# Minibinder variants against the phosphomevalonate dehydratase small subunit

The target was the small subunit of phosphomevalonate dehydratase from Methanosarcina mazei.

Target sequence: MIPIKFKGRTISRGCAEGEVLISRDPISFLGSVDPRTGIVVEEKHSLAGKSIKGKVLVFPHGKGSTVGSYVMYQLKKNEAAPAAIINLETEPIVAVGAIISEIPLVDMLEKDPYEFLKDGDTVLVNGSEGYIELLKQGEGQAKK

Starting minibinder: MSFIEQFIALLEDPNLDLDKVAALLQEERENVRQGKVKNPAIFYGSVRIYKLLKFIKDPEIKKEIISKFVWYLRQQQ

Modelled complex:
Amino acid sequence: MIPIKFKGRTISRGCAEGEVLISRDPISFLGSVDPRTGIVVEEKHSLAGKSIKGKVLVFPHGKGSTVGSYVMYQLKKNEAAPAAIINLETEPIVAVGAIISEIPLVDMLEKDPYEFLKDGDTVLVNGSEGYIELLKQGEGQAKK
Amino acid sequence: MSFIEQFIALLEDPNLDLDKVAALLQEERENVRQGKVKNPAIFYGSVRIYKLLKFIKDPEIKKEIISKFVWYLRQQQ
Repeated sequence: MIPIKFKGRTISRGCAEGEVLISRDPISFLGSVDPRTGIVVEEKHSLAGKSIKGKVLVFPHGKGSTVGSYVMYQLKKNEAAPAAIINLETEPIVAVGAIISEIPLVDMLEKDPYEFLKDGDTVLVNGSEGYIELLKQGEGQAKK
Repeated sequence: MSFIEQFIALLEDPNLDLDKVAALLQEERENVRQGKVKNPAIFYGSVRIYKLLKFIKDPEIKKEIISKFVWYLRQQQ
């Protein structure tokens, strides 16, 4: 497979790769994610029961309170944070959380990530250079 | 001094004065409302940092958060 790059906006610098975990549901880090384990505990969330640890986590934007930024910091300290984040357009809570936790984050991609990414794909997120790279396609169908 | 330079100076002050931080943010809020700020996302992020620093009591965690955000701010200039 030939890697495919897509330009986006740098929110948080750094470079990481991992398996995509993707959802169209916004994430409230306070209340939806267990900061000790990285498991999504909000029962009605599409990711309920799954771990974000080490994933390239894809979601449209965050929601909730400023404490969500601190939960992201706790996730990083507990070694349960995602490896990187891709958003449609990042709101300040997740932006600050990613910055203080040193989690690479790219948003506003030149192509809609929901059109070409699916669970199980392997993606590199280069927050320092402002792009993502599809390294390997997993099984299944890209979500719309 | 720019907003970024003033905010960094307050954050790196060994006697962190959150009242001075709040006052600086109030001044910059008005500049944002008037459309005088090129990248208002920096202001909104700075408001979040201020709220976190009010919430967090552990001085070592505050120092780490300050260090990470200051590094980020310096790259925005």

Every structure and effect described here came from a computer prediction of the interface, not from measurement.

## Lys68 to Ser and Tyr72 to Gln

The thing to know about Lys68 to Ser with Tyr72 to Gln is that the pair greatly weakened predicted binding. In the starting design, both residues reached the target from binder helix 4. Lys68 lay against the target's Ile100 and Glu102, forming a salt bridge with the latter, while Tyr72 rested on the target's Ile99.

With shorter polar side chains, the binder could not be placed reliably. Lost packing was a plausible cause, though this variant could not divide the blame between the mutations. The starting design remained the reference, the best design so far.

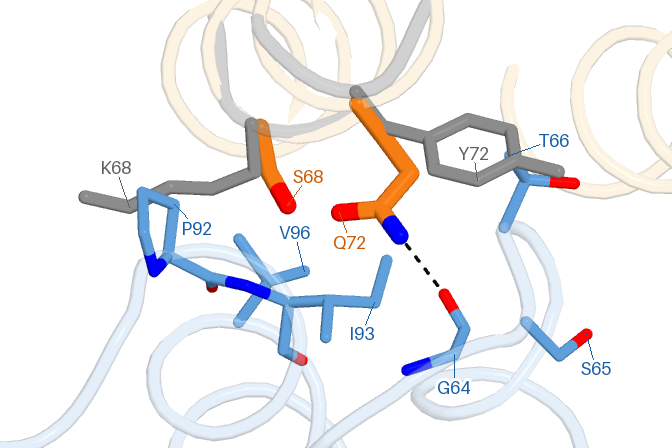
Lys68 to Ser and Tyr72 to Gln, with the old binder overlaid on the new pose, old side chains in gray, new ones in orange, and target residues including Thr66, Pro92, Ile93 and Val96 in blue. Only one of the repeated predictions is pictured each time, with dashes for its possible hydrogen bonds; only those that persist from model to model count as bonds in the text.

## Glu64 to Asp

The computed binding outlook for Glu64 to Asp was strongly positive. On helix 4, aspartate kept everything glutamate had offered: packing and a hydrogen bond with the target's Tyr73, and a salt bridge to its Lys77. Nearby, binder Lys68 lost its salt bridge to target Glu102 and ended up near the like charge of target Lys77.

Those changes did not explain so large a gain, although a shorter acid may give up less freedom in making the same bonds. This variant became the reference.

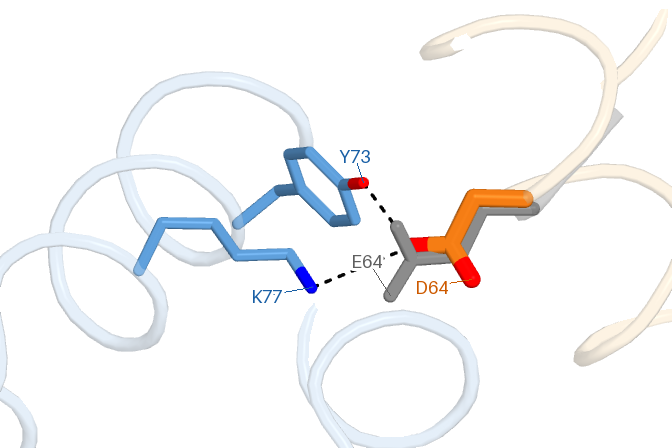
Glu64 to Asp beside target Tyr73 and Lys77.

## Ile61 to Met

The consequence of Ile61 to Met was weaker predicted binding. The isoleucine on helix 4 touched target Tyr73, and methionine reached target Tyr70 as well. Binder Lys68 regained its salt bridge, but binder Arg48, Phe55 and Asp64 lost their packing against target Ile93, Val67 and Tyr73, respectively. The longer side chain may have gained its extra contact by unsettling the wider fit, and Ile61 was kept.

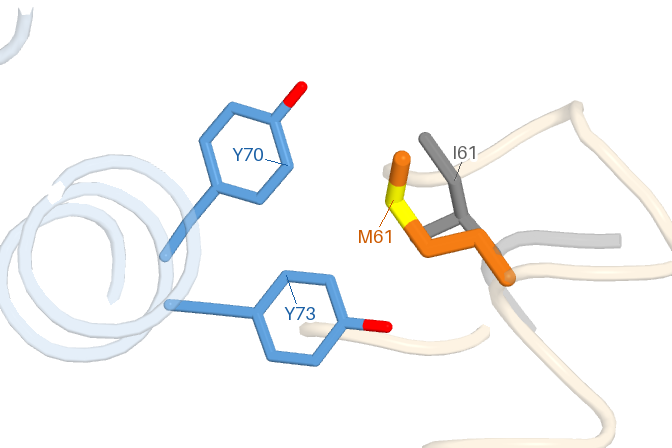
Ile61 to Met with target Tyr70 and Tyr73.

## Lys68 to Val

As a result of Lys68 to Val, predicted affinity fell sharply, and no dependable binding pose remained. In the reference, this lysine lay along target Ile100 and Glu102, close to the positive charge of target Lys77. Valine removed that possible repulsion, but it was probably too short to replace lysine's packing, and its branched shape is less suited to a helix. The reference was unchanged.

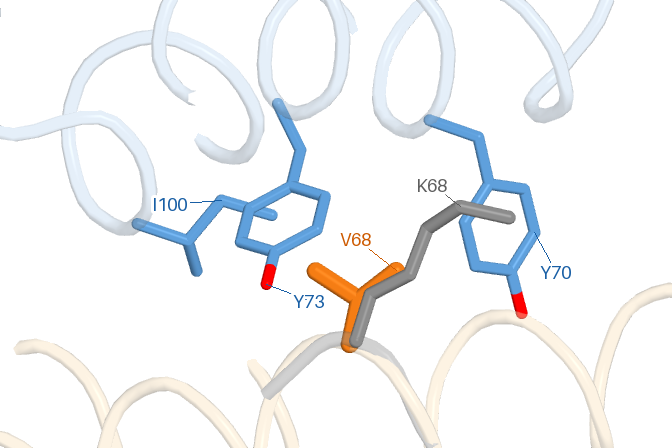
Lys68 to Val, with the old binder overlaid on the new pose, near target Tyr70, Tyr73 and Ile100.

## Ile56 to Tyr

Ile56 to Tyr was evaluated for its effect on binding, and the prediction was strongly unfavorable. From the loop between binder helices 3 and 4, isoleucine had leaned against target Tyr70. With tyrosine there, the complex had no trustworthy arrangement. The site may suit a compact aliphatic group better than a bulky ring, and Ile56 stayed.

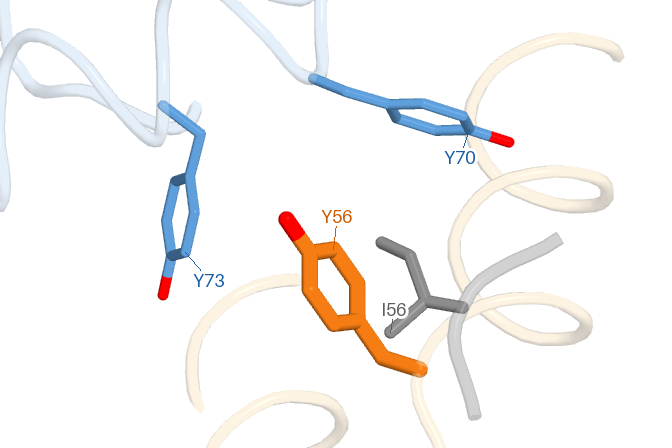
Ile56 to Tyr near target Tyr70 and Tyr73.

## Lys51 to Ser

The main point about Lys51 to Ser is that it left the predicted interaction about the same. Either side chain touched target Thr66 from helix 3, which suggested that lysine's length and charge mattered little here. Binder Tyr44 slipped off target Pro92, and binder Arg48 lost packing with target Thr66 and Pro92, at no evident cost. The mutation was not carried forward.

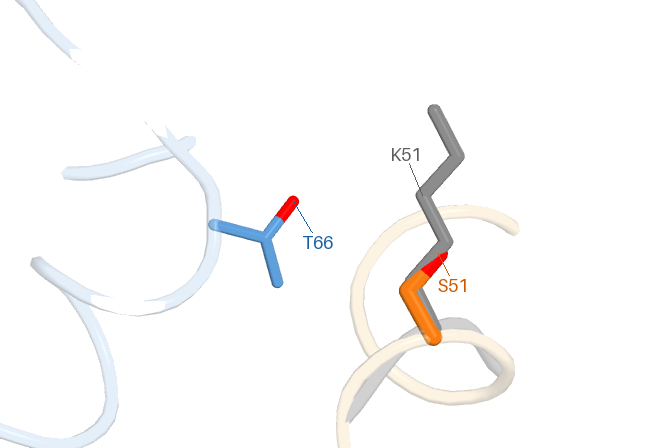
Lys51 to Ser beside target Thr66.

## Tyr44 to Arg and Trp71 to Lys

For Tyr44 to Arg with Trp71 to Lys, the modelled binding outlook was positive. On helix 3, arginine took over tyrosine's contact with target Pro92. On helix 4, tryptophan had no persistent partner in the reference, whereas lysine formed a salt bridge with target Glu102. Binder Arg48 lost its packing against target Thr66.

The new charge pair was an attractive explanation, but neither mutation was tested alone. Both entered the new reference.

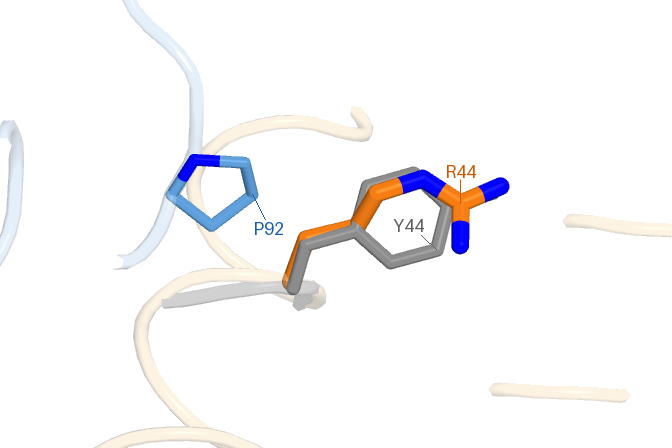
Tyr44 to Arg beside target Pro92.

## Phe55 to Trp

The predicted consequence of Phe55 to Trp was essentially preserved binding. Both rings on helix 3 covered target Val67 and Tyr70, so this hydrophobic patch seemed to accept a larger aromatic group without rewarding it. Binder Arg48 lost its hydrogen bond to target Thr66, and binder Gln75 its contact with target Arg13. The reference kept Phe55.

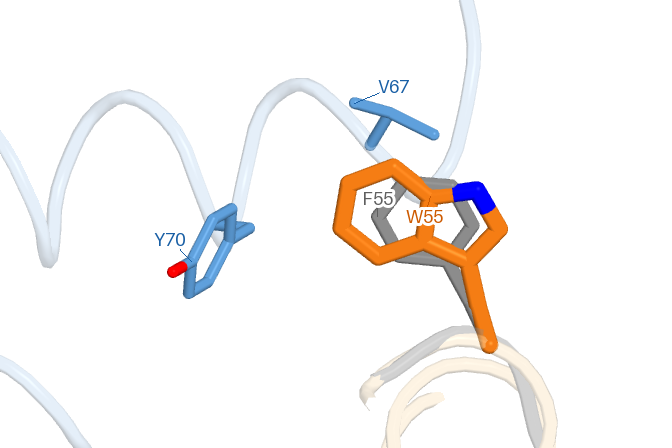
Phe55 to Trp with target Val67 and Tyr70.

## Lys68 to His

With Lys68 to His, much of the expected affinity was lost, and the binder again lacked a convincing pose. Histidine is shorter, stiffer and mostly neutral, so it probably could not lie along target Ile100 and Glu102 as lysine did. Together with the valine and serine-containing variants, this suggested a need for length, positive charge or both. Lys68 was retained.

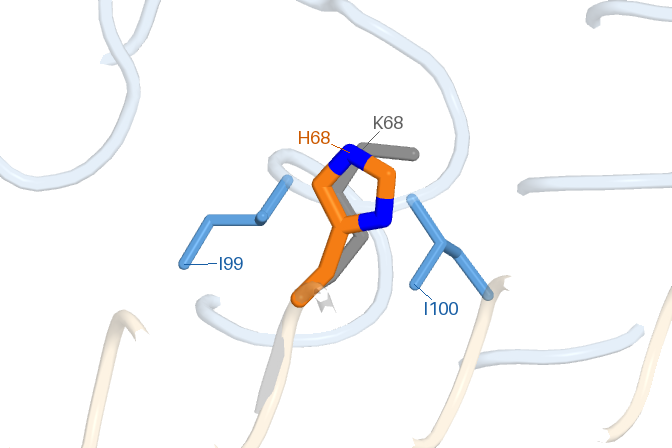
Lys68 to His, with the old binder overlaid on the new pose, near target Ile99 and Ile100.

## Arg44 to Met and Arg48 to Tyr

Arg44 to Met and Arg48 to Tyr were assessed together, and the computed effect on binding was neutral. Methionine did not hold the contact with target Pro92. At binder position 48, arginine had hydrogen-bonded to the target's Thr66 and lain across its Pro92, Ile93 and Val96. Tyrosine touched the first three without the hydrogen bond, while binder Leu52 left target Thr66.

Either both helix 3 positions were tolerant or their effects cancelled. Neither mutation was adopted.

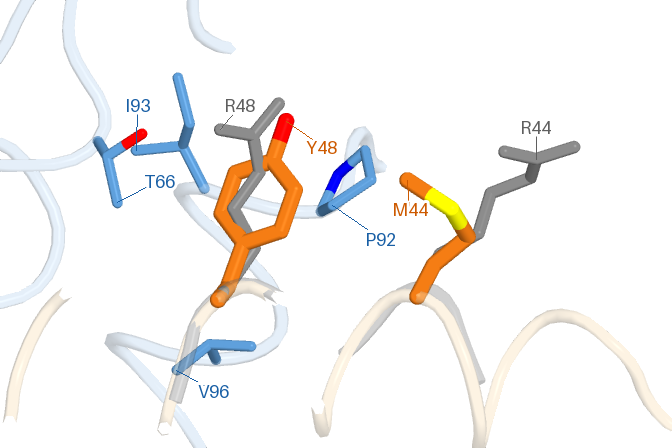
Arg48 to Tyr and Arg44 to Met with target Thr66, Pro92, Ile93 and Val96.

## Ile56 to Phe

What mattered about Ile56 to Phe was that it weakened the modelled interaction. The new ring still met target Tyr70, but its binder neighbor Phe55 lost contact with both target Val67 and Tyr70. Adjacent rings may have competed for one patch, a reading that also fitted the larger loss with tyrosine here. The reference stood.

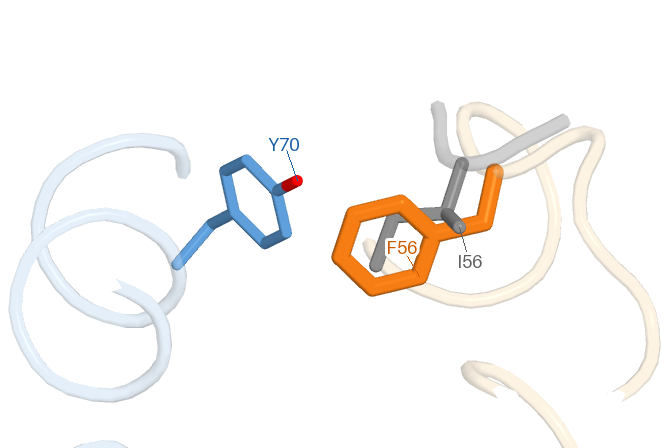
Ile56 to Phe beside target Tyr70.

## Ile56 to Arg and Phe69 to Ile

The predicted binding outlook for Ile56 to Arg with Phe69 to Ile was strongly negative. Arginine maintained the loop's contact with target Tyr70. On helix 4, phenylalanine had only grazed target Ile99 and Ile100, and isoleucine settled against the latter.

The losses appeared on helix 3, where binder Arg48 gave up its hydrogen bond to target Thr66 and its contact with target Val96, and binder Leu52 also left Thr66. This variant alone could not show which mutation was responsible, and neither was kept.

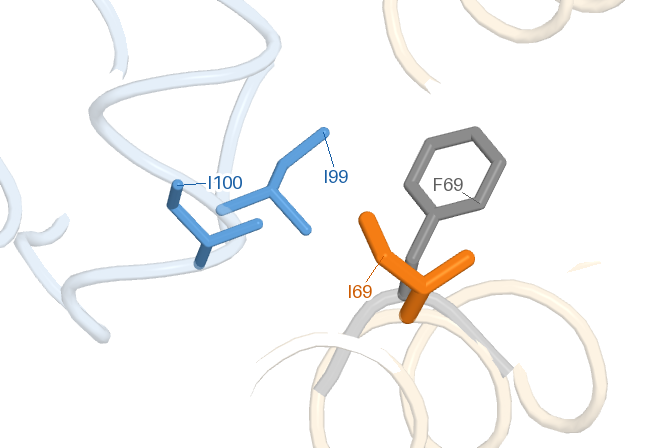
Phe69 to Ile in the double variant, with target Ile99 and Ile100.

## Lys71 to Arg

The consequence of Lys71 to Arg was little change in computed binding. Arginine made the same salt bridge to target Glu102, as might be expected of another long cation, and binder Leu52 lost contact with target Thr66 without apparent penalty. Lys71 stayed in the reference.

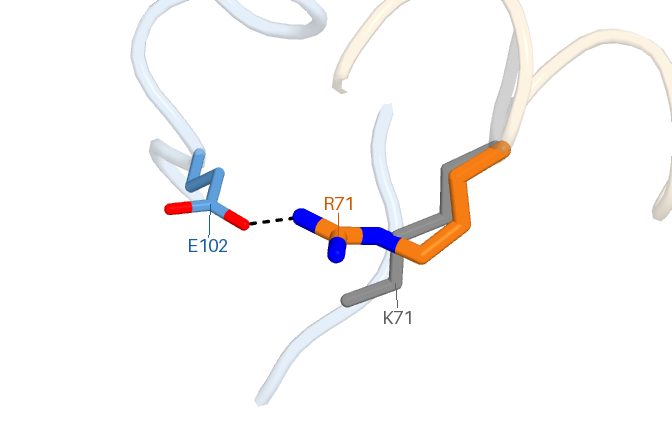
Lys71 to Arg beside target Glu102.

## Phe69 to Ile

As a result of Phe69 to Ile alone, predicted affinity dropped steeply. Isoleucine again met target Ile100, and binder Arg48 and Leu52 lost the same contacts with target Thr66 and Val96 as in the double variant. This mutation was therefore enough for a large loss without arginine at binder position 56.

Since Phe69 hardly reached the target, its ring may instead have supported the arrangement of the binder's own helices. It was retained.

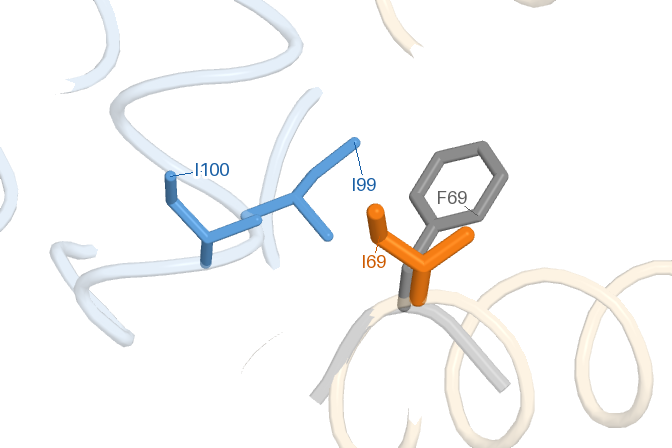
Phe69 to Ile with target Ile99 and Ile100.

## Lys51 to Thr and Gln75 to Glu

When Lys51 to Thr and Gln75 to Glu were evaluated for binding, the predicted verdict was neutral. Threonine firmed up a marginal contact with target Thr66, and glutamate on helix 4 added a salt bridge to the existing contact with target Arg13.

However, binder Asp64 lost its salt bridge to target Lys77, which also no longer lay near binder Lys68, and binder Arg48 traded its hydrogen bond to target Thr66 for packing. Gains and losses may have balanced, and the reference was unchanged.

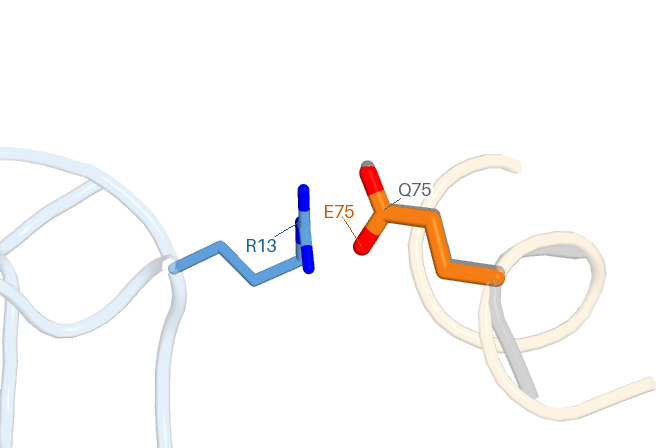
Gln75 to Glu beside target Arg13.

## Ser46 to Gly

The thing to note about Ser46 to Gly is that it left predicted binding much as it was. Neither residue at this helix 3 position made lasting contact with the target, which probably explained the tolerance. Binder Arg48 again swapped its hydrogen bond for packing, and binder Leu52 and Phe55 lost touch with target Thr66 and Tyr70, respectively. Ser46 was kept.

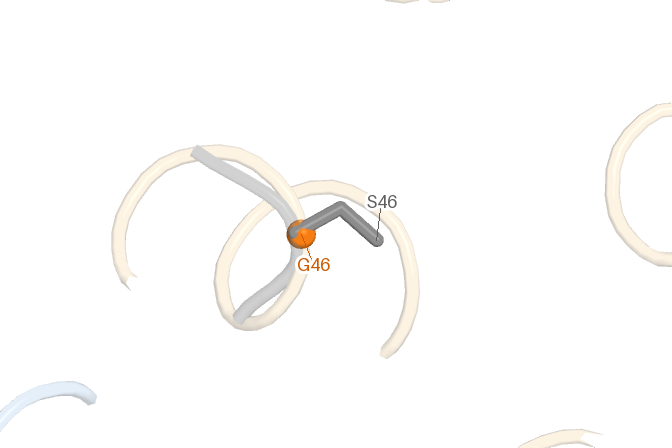
Ser46 to Gly, with no target residue near enough to draw.

## Ile61 to Phe and Phe69 to Tyr

The computed binding outlook for Ile61 to Phe with Phe69 to Tyr was negative. Like methionine before it, binder Phe61 reached target Tyr70 as well as Tyr73, while binder Tyr69 brushed only target Ile99. Target Thr66 gained packing from binder Arg48 and lost it from binder Leu52.

Crowding near the target's tyrosines or a poorly accommodated hydroxyl could each have contributed, but the two could not be separated. Both mutations were dropped.

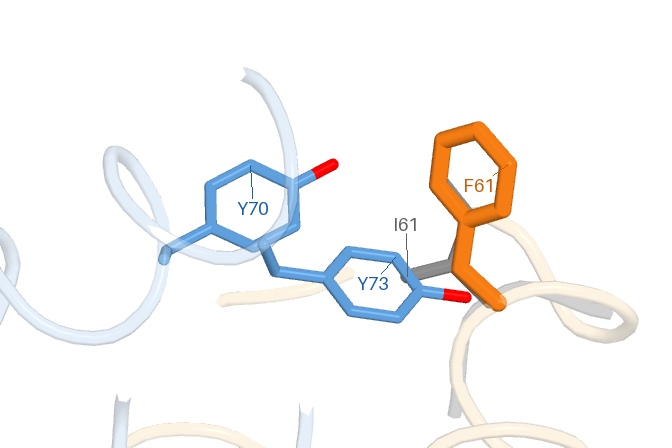
Ile61 to Phe with target Tyr70 and Tyr73.

## Arg48 to Val

The consequence of Arg48 to Val was stronger predicted binding. Valine gave up the hydrogen bond to target Thr66 and the contact with target Ile93, and nestled against the target's Thr66, Pro92 and Val96. Binder Leu52 left target Thr66, and binder Lys71 lost its salt bridge to target Glu102.

A small nonpolar group plausibly suited this largely hydrophobic patch because it avoided partly burying a flexible, charged side chain. This variant became the reference.

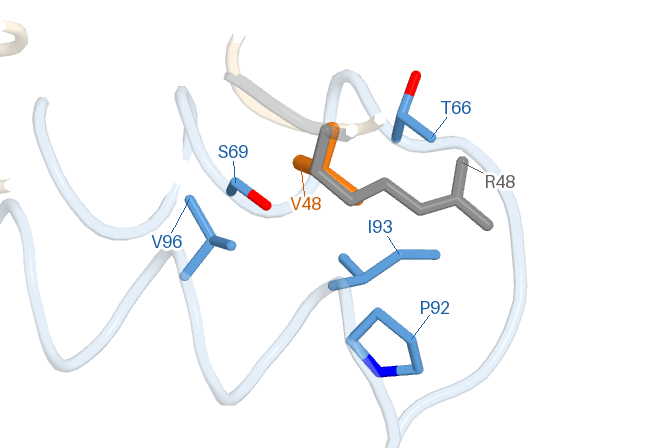
Arg48 to Val among target Thr66, Ser69, Pro92, Ile93 and Val96.

## Arg44 to Asp and Asp64 to Leu

As a result of Arg44 to Asp with Asp64 to Leu, modelled affinity declined. Binder Asp44 still touched target Pro92, but binder Leu64 merely skimmed target Tyr73 and could make neither the hydrogen bond to it nor the salt bridge to target Lys77. Binder Ile61 also left that tyrosine.

New contacts from binder Leu52, Ile65 and Lys68 to target Thr66, Tyr70 and Glu102, respectively, did not compensate. The missing acid at position 64 seemed the likelier cause, though the charge reversal at 44 could not be excluded. The reference stood.

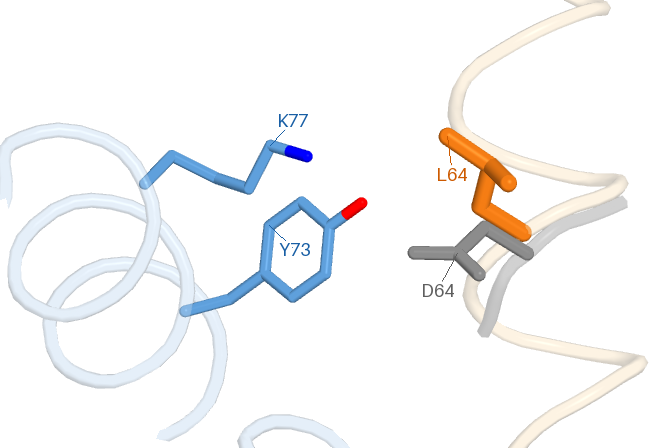
Asp64 to Leu beside target Tyr73 and Lys77.

## The design with Tyr44 to Arg, Arg48 to Val, Glu64 to Asp and Trp71 to Lys

The best design overall carried these four mutations. Its predicted binding was far better than that of the start, and its interface was modelled with confidence.

Final sequence: MSFIEQFIALLEDPNLDLDKVAALLQEERENVRQGKVKNPAIFRGSVVIYKLLKFIKDPEIKKDIISKFVKYLRQQQ

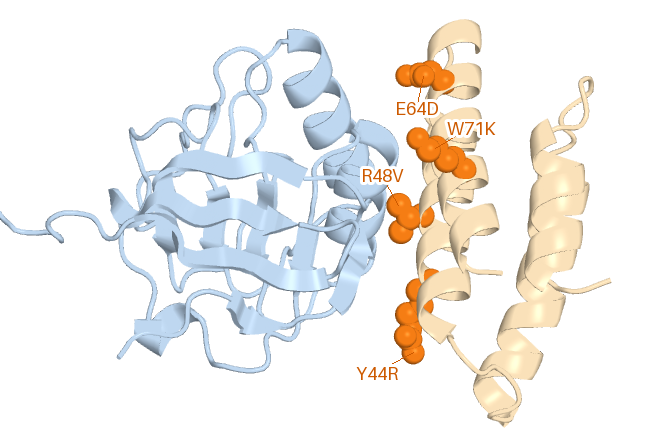
The whole final complex, with the target in pale blue, the binder in pale orange and the side chains that differ from the start as orange spheres.

## What the predictions favored against this target

The predictions favored a mostly hydrophobic face on binder helix 3 and the following loop. Val48 and Ile49 together covered the target's Thr66, Pro92 and Val96, and Leu52 met its Ser69. An aromatic residue at binder position 55 and a compact isoleucine at 56 served the target's Val67 and Tyr70 patch. Binder positions 46 and 51 tolerated the small residues tried, and 71 accepted either lysine or arginine. Arg44 and Lys71 were favored as a pair.

On helix 4, the predictions preferred a short acid at 64 facing target Tyr73 and Lys77, with binder Ile61 and Ile65 against the same tyrosine. They also favored lysine at 68 along target Ile100 and Glu102, and phenylalanine at 69, possibly as internal support. Binder Tyr72 and Gln75 completed the interface at target Ile99 and Arg13.

The changes to avoid were rings at binder position 56, a longer side chain at 61, shorter replacements for Lys68 and isoleucine at 69. An added contact or salt bridge did not reliably improve predicted binding, and it often came with losses elsewhere along the interface.